# Substitutions in a minibinder against a Diploscapter pachys protein

The target is the ubiquitin-like domain-containing protein of Diploscapter pachys.

Target sequence: MVADVYFEVQRHKTHLFVDLKDTQTIAEFKKVIEHILNIPADDMNLVRVDNYAPNLTQPFEDKKTMAECGFSPFNAMAQAPAVLGLIVKGDTGLQIEPLSKPPPVPDVMRNEQHAE

Starting binder sequence: GNEPPPQNITDELRERILKLIELARRYNQILYLSIPRPGDKGKLPIIRLAIPDGVSVETQKKMLKYLLREAGINPAGEVRFDKNRKSVYVEVEN

Here is the predicted structure of the unmutated complex.
């Protein structure tokens, strides 16, 4: 049986949600990402995001299927997708930027902040 | 194995999404993109922003509308609030 598996791919401030069949490979996953983000698949490594601290995060191998990487409908669900980090050639490791700073005010709203 | 990657966005929307990614990062926004597979008939891409601490829902809706306009992306309906994900989102025309 071929099953759907669901992913959240993170890089910088971008979170890409895609789903794949569990019989598809990491190479095919990279091609989907390439089509959406315009990043060459050969420049990508996909890694687990769960634990950065002793980050010997080994990239998933291109020839392995999602199922062979350990993804299934029980751990990569639509409502709770498996979370992966995207490392691109030239990055200094995994670059996921947190939601910790107030956003800049858009120019169109600037004058409305001045009440007294 | 042998199949081309799934694609369910037009080339025009893909280019505008690349601009949206750059804009969202410039404004320190966490951007979520949901791209449907080709077999998901009737589903549109969804664009979502997290709501930062101290930012009202209405301000964040304005931020999302602003970013979409600057990227040239047409919303397909009203921007909505998602309390469970603490975010604002909208479907967009493909």
């Amino acid at each position: 049986m071929v099953a759907d598996v669901y992913f959240e791919v993170q890089r910088h401030k971008t979170h890409l949600f895609v789903d794949l069949k569990d019989t598809q490979t990491i190479a095919e996953f990279k091609k989907v990402i390439e089509h959406i983000l315009n990043i060459p698949a050969d420049d990508m490594n996909l890694v687990r995001v769960d634990n950065y601290a002793p980050n010997l995060t080994q990239p998933f191998e291109d020839k392995k299927t999602m199922a062979e990487c350990g993804f299934s409908p029980f751990n990569a669900m639509a409502q709770a997708p498996a979370v992966l980090g995207l490392i691109v050639k030239g990055d200094t490791g995994l670059q996921i930027e947190p939601l910790s700073k107030p956003p800049p005010v858009p120019d169109v709203m600037r004058n409305e902040q001045h009440a007294e | 194995g042998n199949e081309p990657p799934p694609q369910n966005i037009t080339d025009e929307l893909r280019e505008r999404i690349l601009k949206l990614i750059e804009l969202a990062r410039r404004y320190n926004q966490i951007l979520y993109l949901s791209i449907p597979r080709p077999g998901d008939k009737g589903k549109l891409p969804i664009i979502r922003l997290a709501i930062p601490d101290g930012v009202s829902v209405e301000t964040q809706k304005k931020m999302l509308k602003y970013l979409l306009r600057e990227a040239g992306i047409n919303p397909a309906g009203e921007v909505r609030f998602d309390k469970n994900r603490k975010s604002v989102y909208v479907e967009v025309e493909n």

All structures and binding outcomes here are predictions, with no experimental measurements behind them.

## The binder's strands and their surroundings

The first mutant changes isoleucine 30 to leucine and leucine 33 to phenylalanine, and ranks about level with the starting design, which remains the current lead. Loop residue 30 still rests against target Lys13, His15 and Leu99. Residue 33, in strand 1, keeps its backbone hydrogen bonds to target His15 and Phe17. Its new ring reaches target Thr14, Leu16, Ile36 and Leu37, with no net predicted benefit.

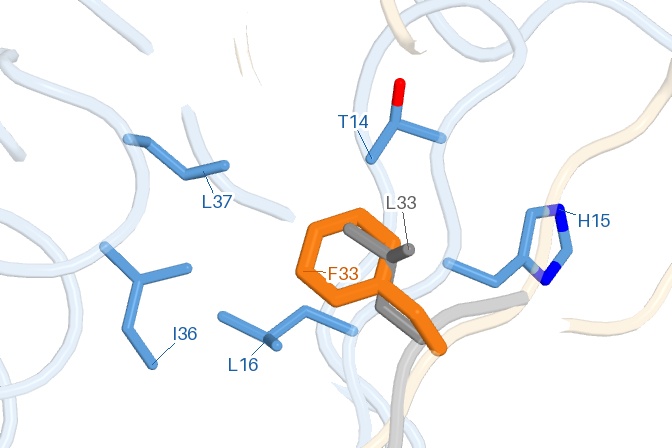
Leucine 33 (gray) to phenylalanine (orange), with target Thr14, His15, Leu16, Ile36 and Leu37 in blue. Throughout, dashed lines are the polar contacts of just the one model drawn; the text goes by what most predictions agree on, which may be fewer bonds.

Pairing leucine 33 to phenylalanine with arginine 37 to lysine lowers predicted affinity. The ring makes the same contacts as before. Binder loop residue Arg37 forms salt bridges with target Asp4 and Asp19, whereas lysine reaches only Asp19. Arginine's broader charged group may span these acids better.

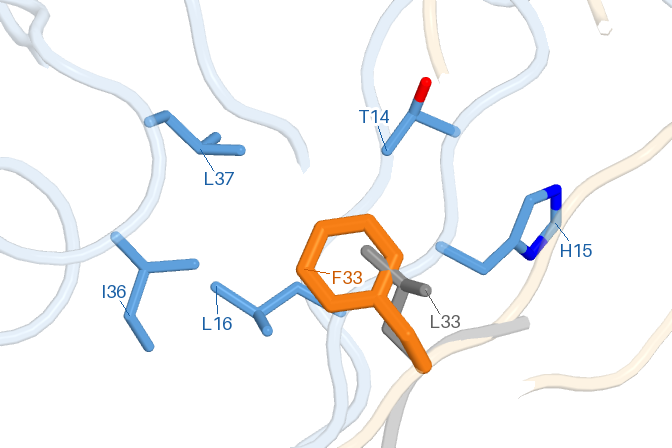
Leucine 33 to phenylalanine, with target Thr14, Leu16, Ile36 and Leu37.

Alanine 50 to lysine, in strand 2, gives a better predicted binder and becomes the current lead. Either side chain only grazes target Leu99, so the contacts do not explain the gain.

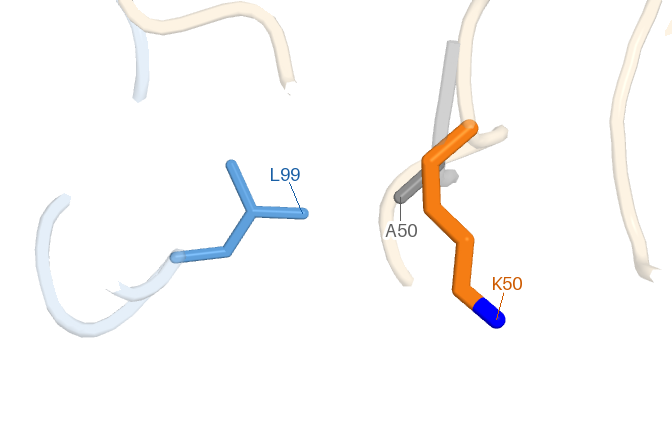
Alanine 50 to lysine, beside target Leu99.

With isoleucine 9 to phenylalanine and leucine 33 to asparagine, the mutant ranks far lower, and the model cannot place it reliably. In the current lead, loop residue Ile9 brushes target His35 and Leu33 pairs with the target strand. A polar side chain at 33 may suit its hydrophobic surroundings poorly, although either substitution could be responsible.

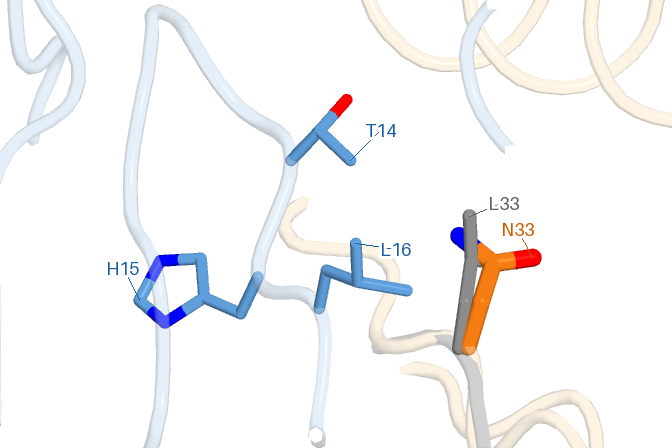
Leucine 33 to asparagine, overlaid on the earlier pose with target Thr14, His15 and Leu16.

Changing arginine 14 to glutamate and leucine 33 to glycine makes binding far less likely, by the model, and again no dependable pose emerges. Binder Arg14, in helix 1, ordinarily hydrogen-bonds to the backbone of target His35 and lies against Ile36. Glutamate cannot donate that bond, and glycine may loosen the strand; their effects cannot be separated here.

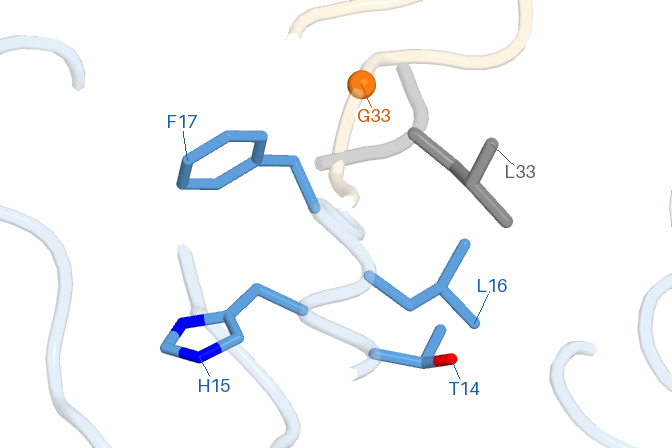
Leucine 33 to glycine, overlaid on the earlier pose with target Thr14 through Phe17.

## The helices and adjoining loops

Arginine 25 to asparagine, together with valine 55 to serine, is expected to hurt. From helix 1, binder Arg25 hydrogen-bonds to target His12 and forms a salt bridge with Glu97, while the shorter, neutral asparagine only skims target Lys13. Loop position 55 has no consistent contact in either form, making the loss of arginine the likelier cause.

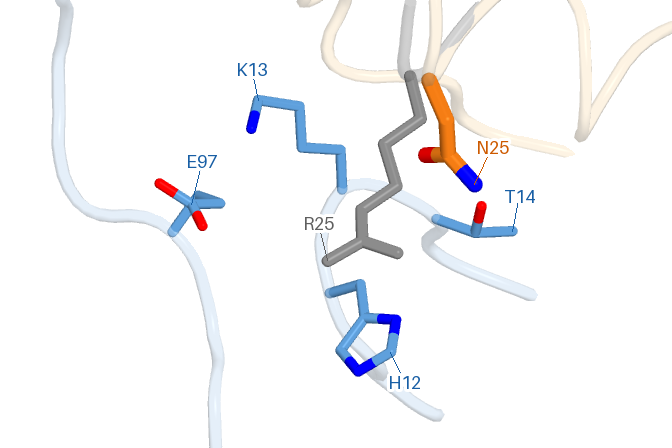
Arginine 25 to asparagine, with target His12, Lys13 and Glu97.

The mutant carrying tyrosine 27 to glutamate and serine 56 to aspartate is a poorer predicted binder. Binder Tyr27, in helix 1, lies on target Pro106, but glutamate makes only glancing contact with Pro103 and Pro106, and the pose shifts. Loop position 56 has no lasting contact before or after. This proline-rich stretch plausibly prefers an aromatic ring to a charge.

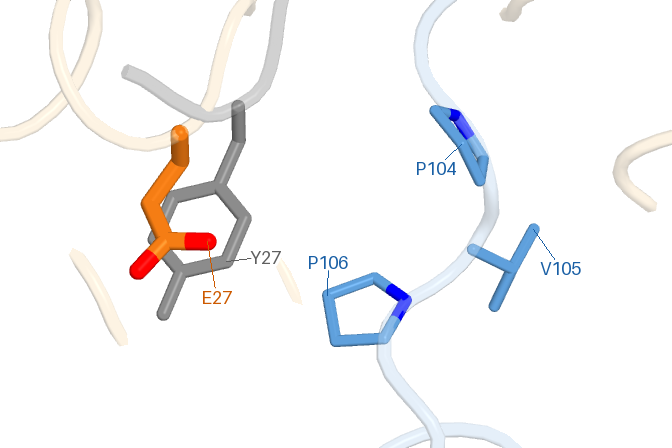
Tyrosine 27 to glutamate, with target Pro104, Val105 and Pro106.

Glutamine 60 to phenylalanine leaves predicted affinity about the same and is not retained. Neither residue at this helix 2 position engages the target consistently, so the ring appears to find no partner.

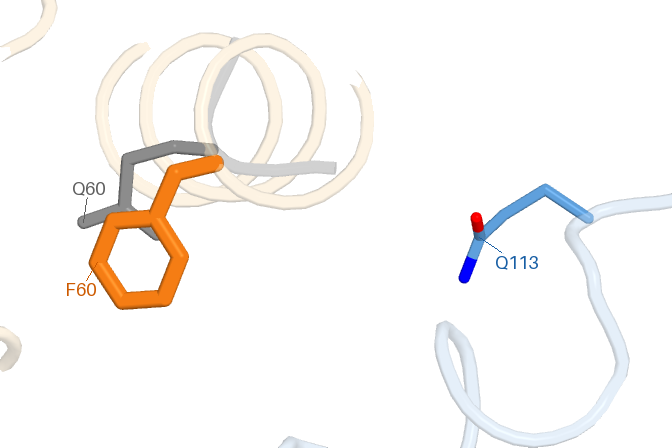
Glutamine 60 to phenylalanine, with target Gln113.

## Strand 1 and its flanking loops

Leucine 33 to threonine, on its own, ranks far lower. The backbone hydrogen bonds to target His15 and Phe17 persist, so lost contacts do not account for the drop. Since phenylalanine appears tolerated, the position may need hydrophobic bulk, perhaps to support the binder's own fold.

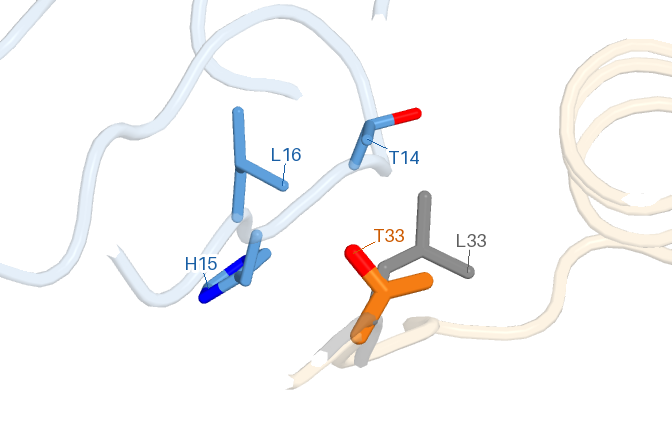
Leucine 33 to threonine, with target Thr14, His15 and Leu16.

When arginine 14 to threonine accompanies arginine 37 to aspartate, predicted affinity is much lower. Binder Thr14 still touches target Ile36 but lacks the hydrogen bond to His35. Binder Asp37 gives up the salt bridges and sets a negative charge near target Asp19, where repulsion probably adds to the cost.

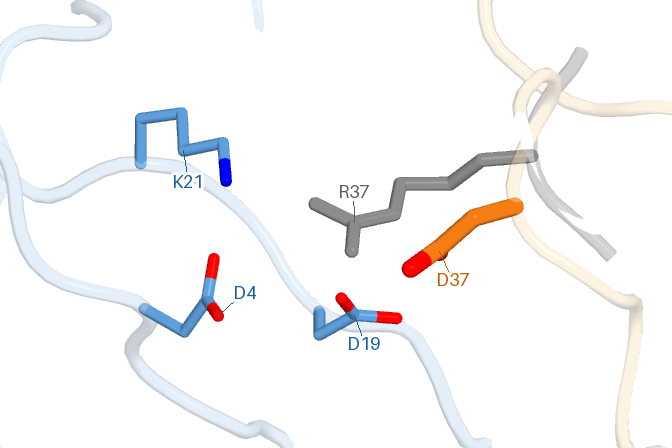
Arginine 37 to aspartate, with target Asp4, Asp19 and Lys21.

Arginine 37 to glycine with proline 52 to leucine is less likely to bind, by the model. Glycine offers only a backbone hydrogen bond to target Asp19 in place of the salt bridges, and loop residue 52 trades target Leu99 for Pro103. The result again fits a preference for Arg37, without isolating it.

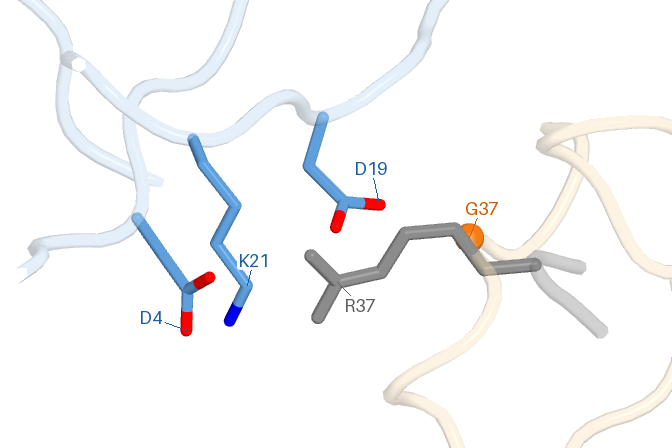
Arginine 37 to glycine, with target Asp4, Asp19 and Lys21.

Changing isoleucine 30 to valine is expected to hurt. The shorter side chain keeps its contact with target Leu99 but loses His15. Leucine reaches both in the first mutant, which suggests that length matters more here than branching.

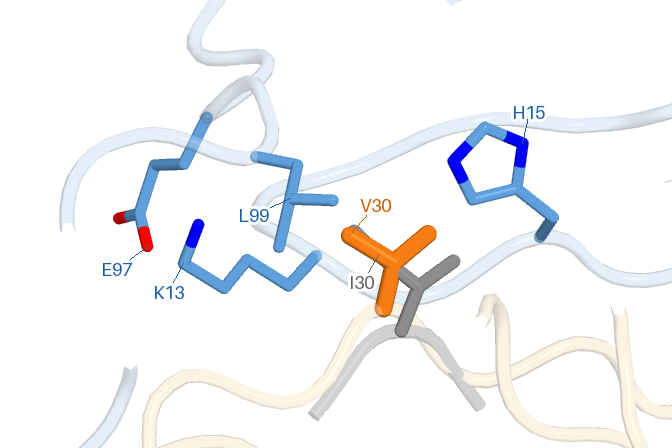
Isoleucine 30 to valine, with target Lys13, His15 and Leu99.

## The N-terminal loop and helix 1

Proline 4 to glutamate, combined with the reversion of lysine 50 to alanine, ranks about the same, and the current lead keeps Pro4 and Lys50. Loop residue 4 loses its contacts with target Glu28 and Lys31, while residue 50 still just brushes target Leu99. The contacts leave unexplained why undoing the earlier gain carries no evident cost here.

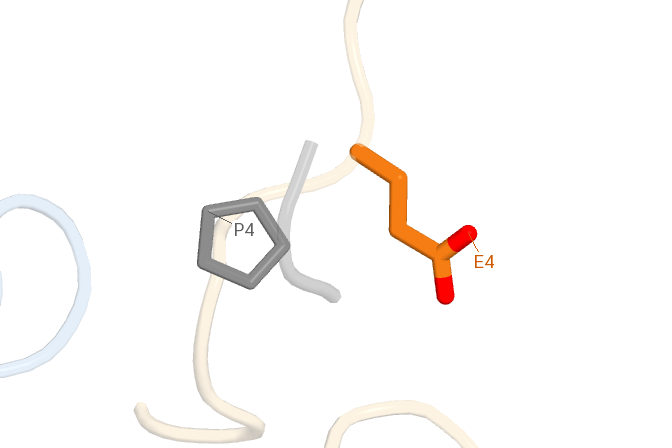
Proline 4 to glutamate, with the old binder overlaid on the new pose and no target residue near enough to draw.

Isoleucine 9 to leucine plus arginine 14 to glutamine raises predicted affinity, and both join Lys50 in the current lead. Where binder Ile9 only grazes target His35, Leu9 makes a backbone hydrogen bond to it and nestles against Ile36. The hydrogen bond from binder residue 14 moves from the backbone of target His35 to that of Ile36. Together, the substitutions may fit the end of this target helix more closely.

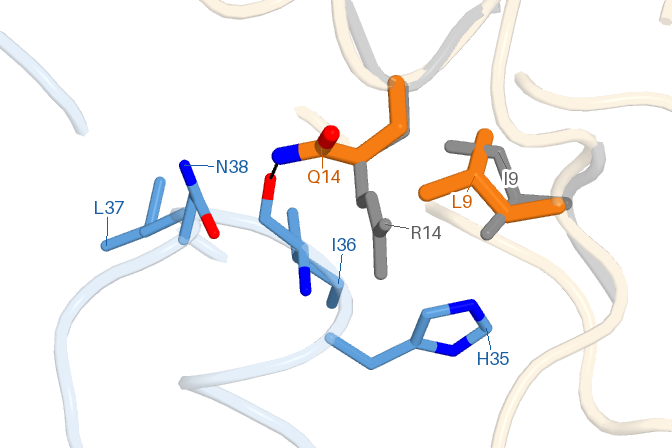
Arginine 14 to glutamine and isoleucine 9 to leucine, with target His35 through Asn38.

Arginine 25 to threonine with tyrosine 32 to phenylalanine ranks lower. In strand 1, Phe32 preserves the packing against target His15 and Phe17, but binder Thr25 loses hold of target His12 and Glu97. As with asparagine, the missing reach and charge at 25 are the probable explanation.

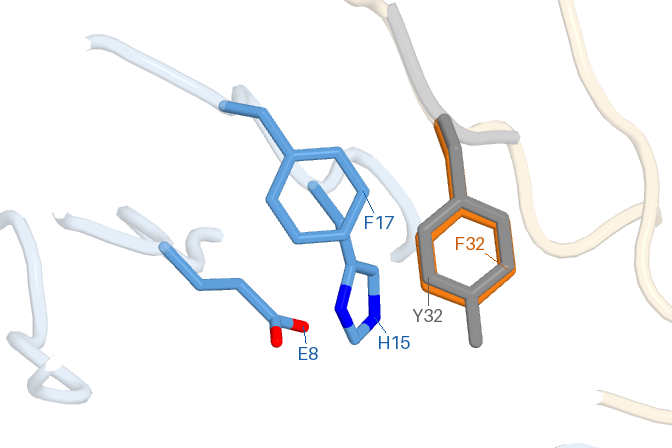
Tyrosine 32 to phenylalanine, with target Glu8, His15 and Phe17.

Combining proline 6 to alanine with glutamine 14 to glutamate yields a much poorer predicted binder. Loop residue 6 still meets target Val32 and His35. Binder Glu14 loses the hydrogen bond to the backbone of target Ile36 and scarcely reaches His35. Glutamate resembles glutamine in shape, so its charge or its lack of a donor group is the likely problem.

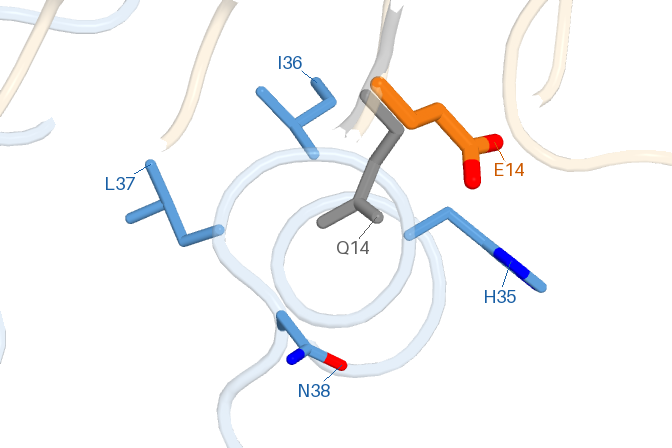
Glutamine 14 to glutamate, with target His35 through Asn38.

## The paired strands and helix 2

Leucine 31 to tyrosine with leucine 33 to methionine is expected to hurt greatly. Both strand positions keep their backbone pairing. Binder Tyr31 adds packing against target Lys13 and Thr14 and a hydrogen bond to the latter, and binder Met33 touches target Leu16. However, binder Ile21, Arg25 and Ile30 lose packing against target Thr14, His12 and His15, respectively, suggesting that the new side chains displace their neighbours.

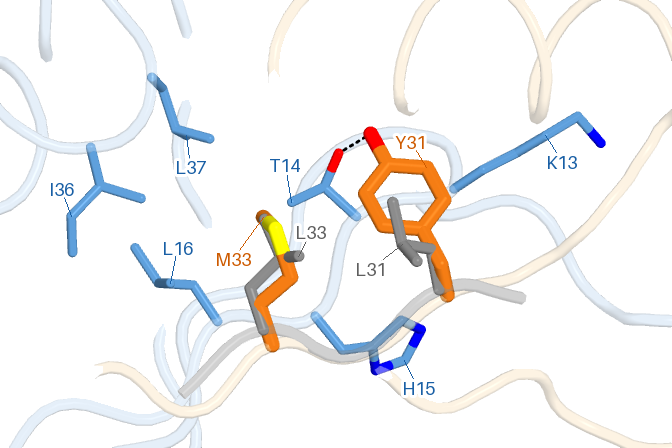
Leucine 33 to methionine and leucine 31 to tyrosine, with target Lys13 through Leu16, Ile36 and Leu37.

Tyrosine 32 to glutamine with proline 75 to lysine ranks higher, and both substitutions enter the current lead. Binder Gln32 retains the packing against target His15 and Phe17 and adds a hydrogen bond to His15. That bond is a plausible source of the gain, although loop position 75, which has no regular contact in either form, could contribute indirectly.

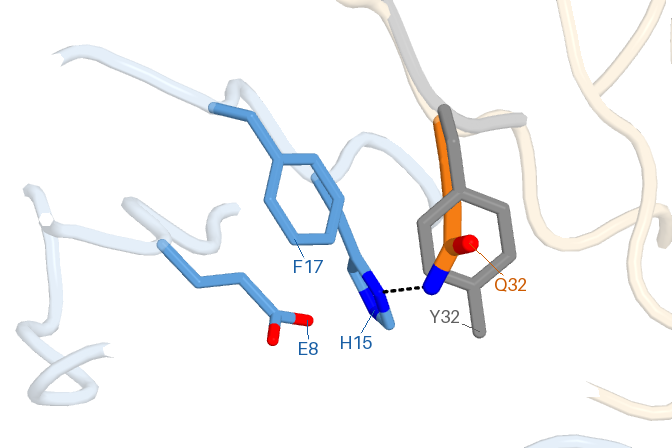
Tyrosine 32 to glutamine, with target Glu8, His15 and Phe17.

In helix 2, lysine 62 to tyrosine and tyrosine 66 to phenylalanine make little difference to predicted affinity and are not kept. Residue 62 exchanges contact with target Glu112 for a faint touch on Met109. Residue 66 stays on target Pro106 and gains Met109, so losses and gains may offset one another.

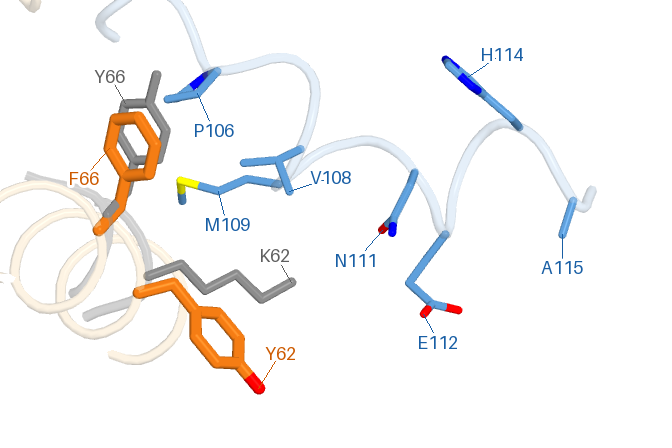
Tyrosine 66 to phenylalanine and lysine 62 to tyrosine, with target Pro106, Met109 and Glu112.

## The interface as a whole

The best design carries isoleucine 9 to leucine, arginine 14 to glutamine, tyrosine 32 to glutamine, alanine 50 to lysine and proline 75 to lysine. It ranks far higher than the start, and its interface is modelled with confidence.

Final binder sequence: GNEPPPQNLTDELQERILKLIELARRYNQILQLSIPRPGDKGKLPIIRLKIPDGVSVETQKKMLKYLLREAGINKAGEVRFDKNRKSVYVEVEN

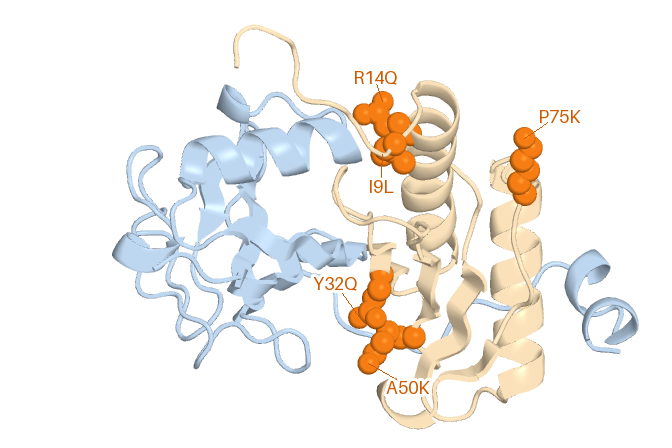
The final complex, with the target pale blue, the binder pale orange and side chains that differ from the start as orange spheres.

The predictions favor a binder strand whose residues 31 and 33 pair with the backbone of target Lys13, His15 and Phe17. Leucine suits both positions, and phenylalanine appears tolerable at 33. Binder position 30 needs a hydrophobic side chain long enough to reach target His15 and Leu99, and glutamine at 32 combines packing with a hydrogen bond.

Around this strand, the model favors binder Arg25 facing target His12 and Glu97, and binder Arg37 facing target Asp4 and Asp19. It also favors leucine at 9 with a hydrogen-bond donor such as glutamine at 14, near target His35 and Ile36, and aromatic rings at 27 and 66 suit target Pro106. Lysine at 50 is expected to help, for unclear reasons. Most of these preferences are inferred from paired substitutions.

The predictions argue against small or polar residues at binder position 33, a shorter side chain at 30, acids at 14, 27 or 37, and loss of Arg25 or Arg37. They also discourage added bulk on the strand that gains contacts at its neighbours' expense.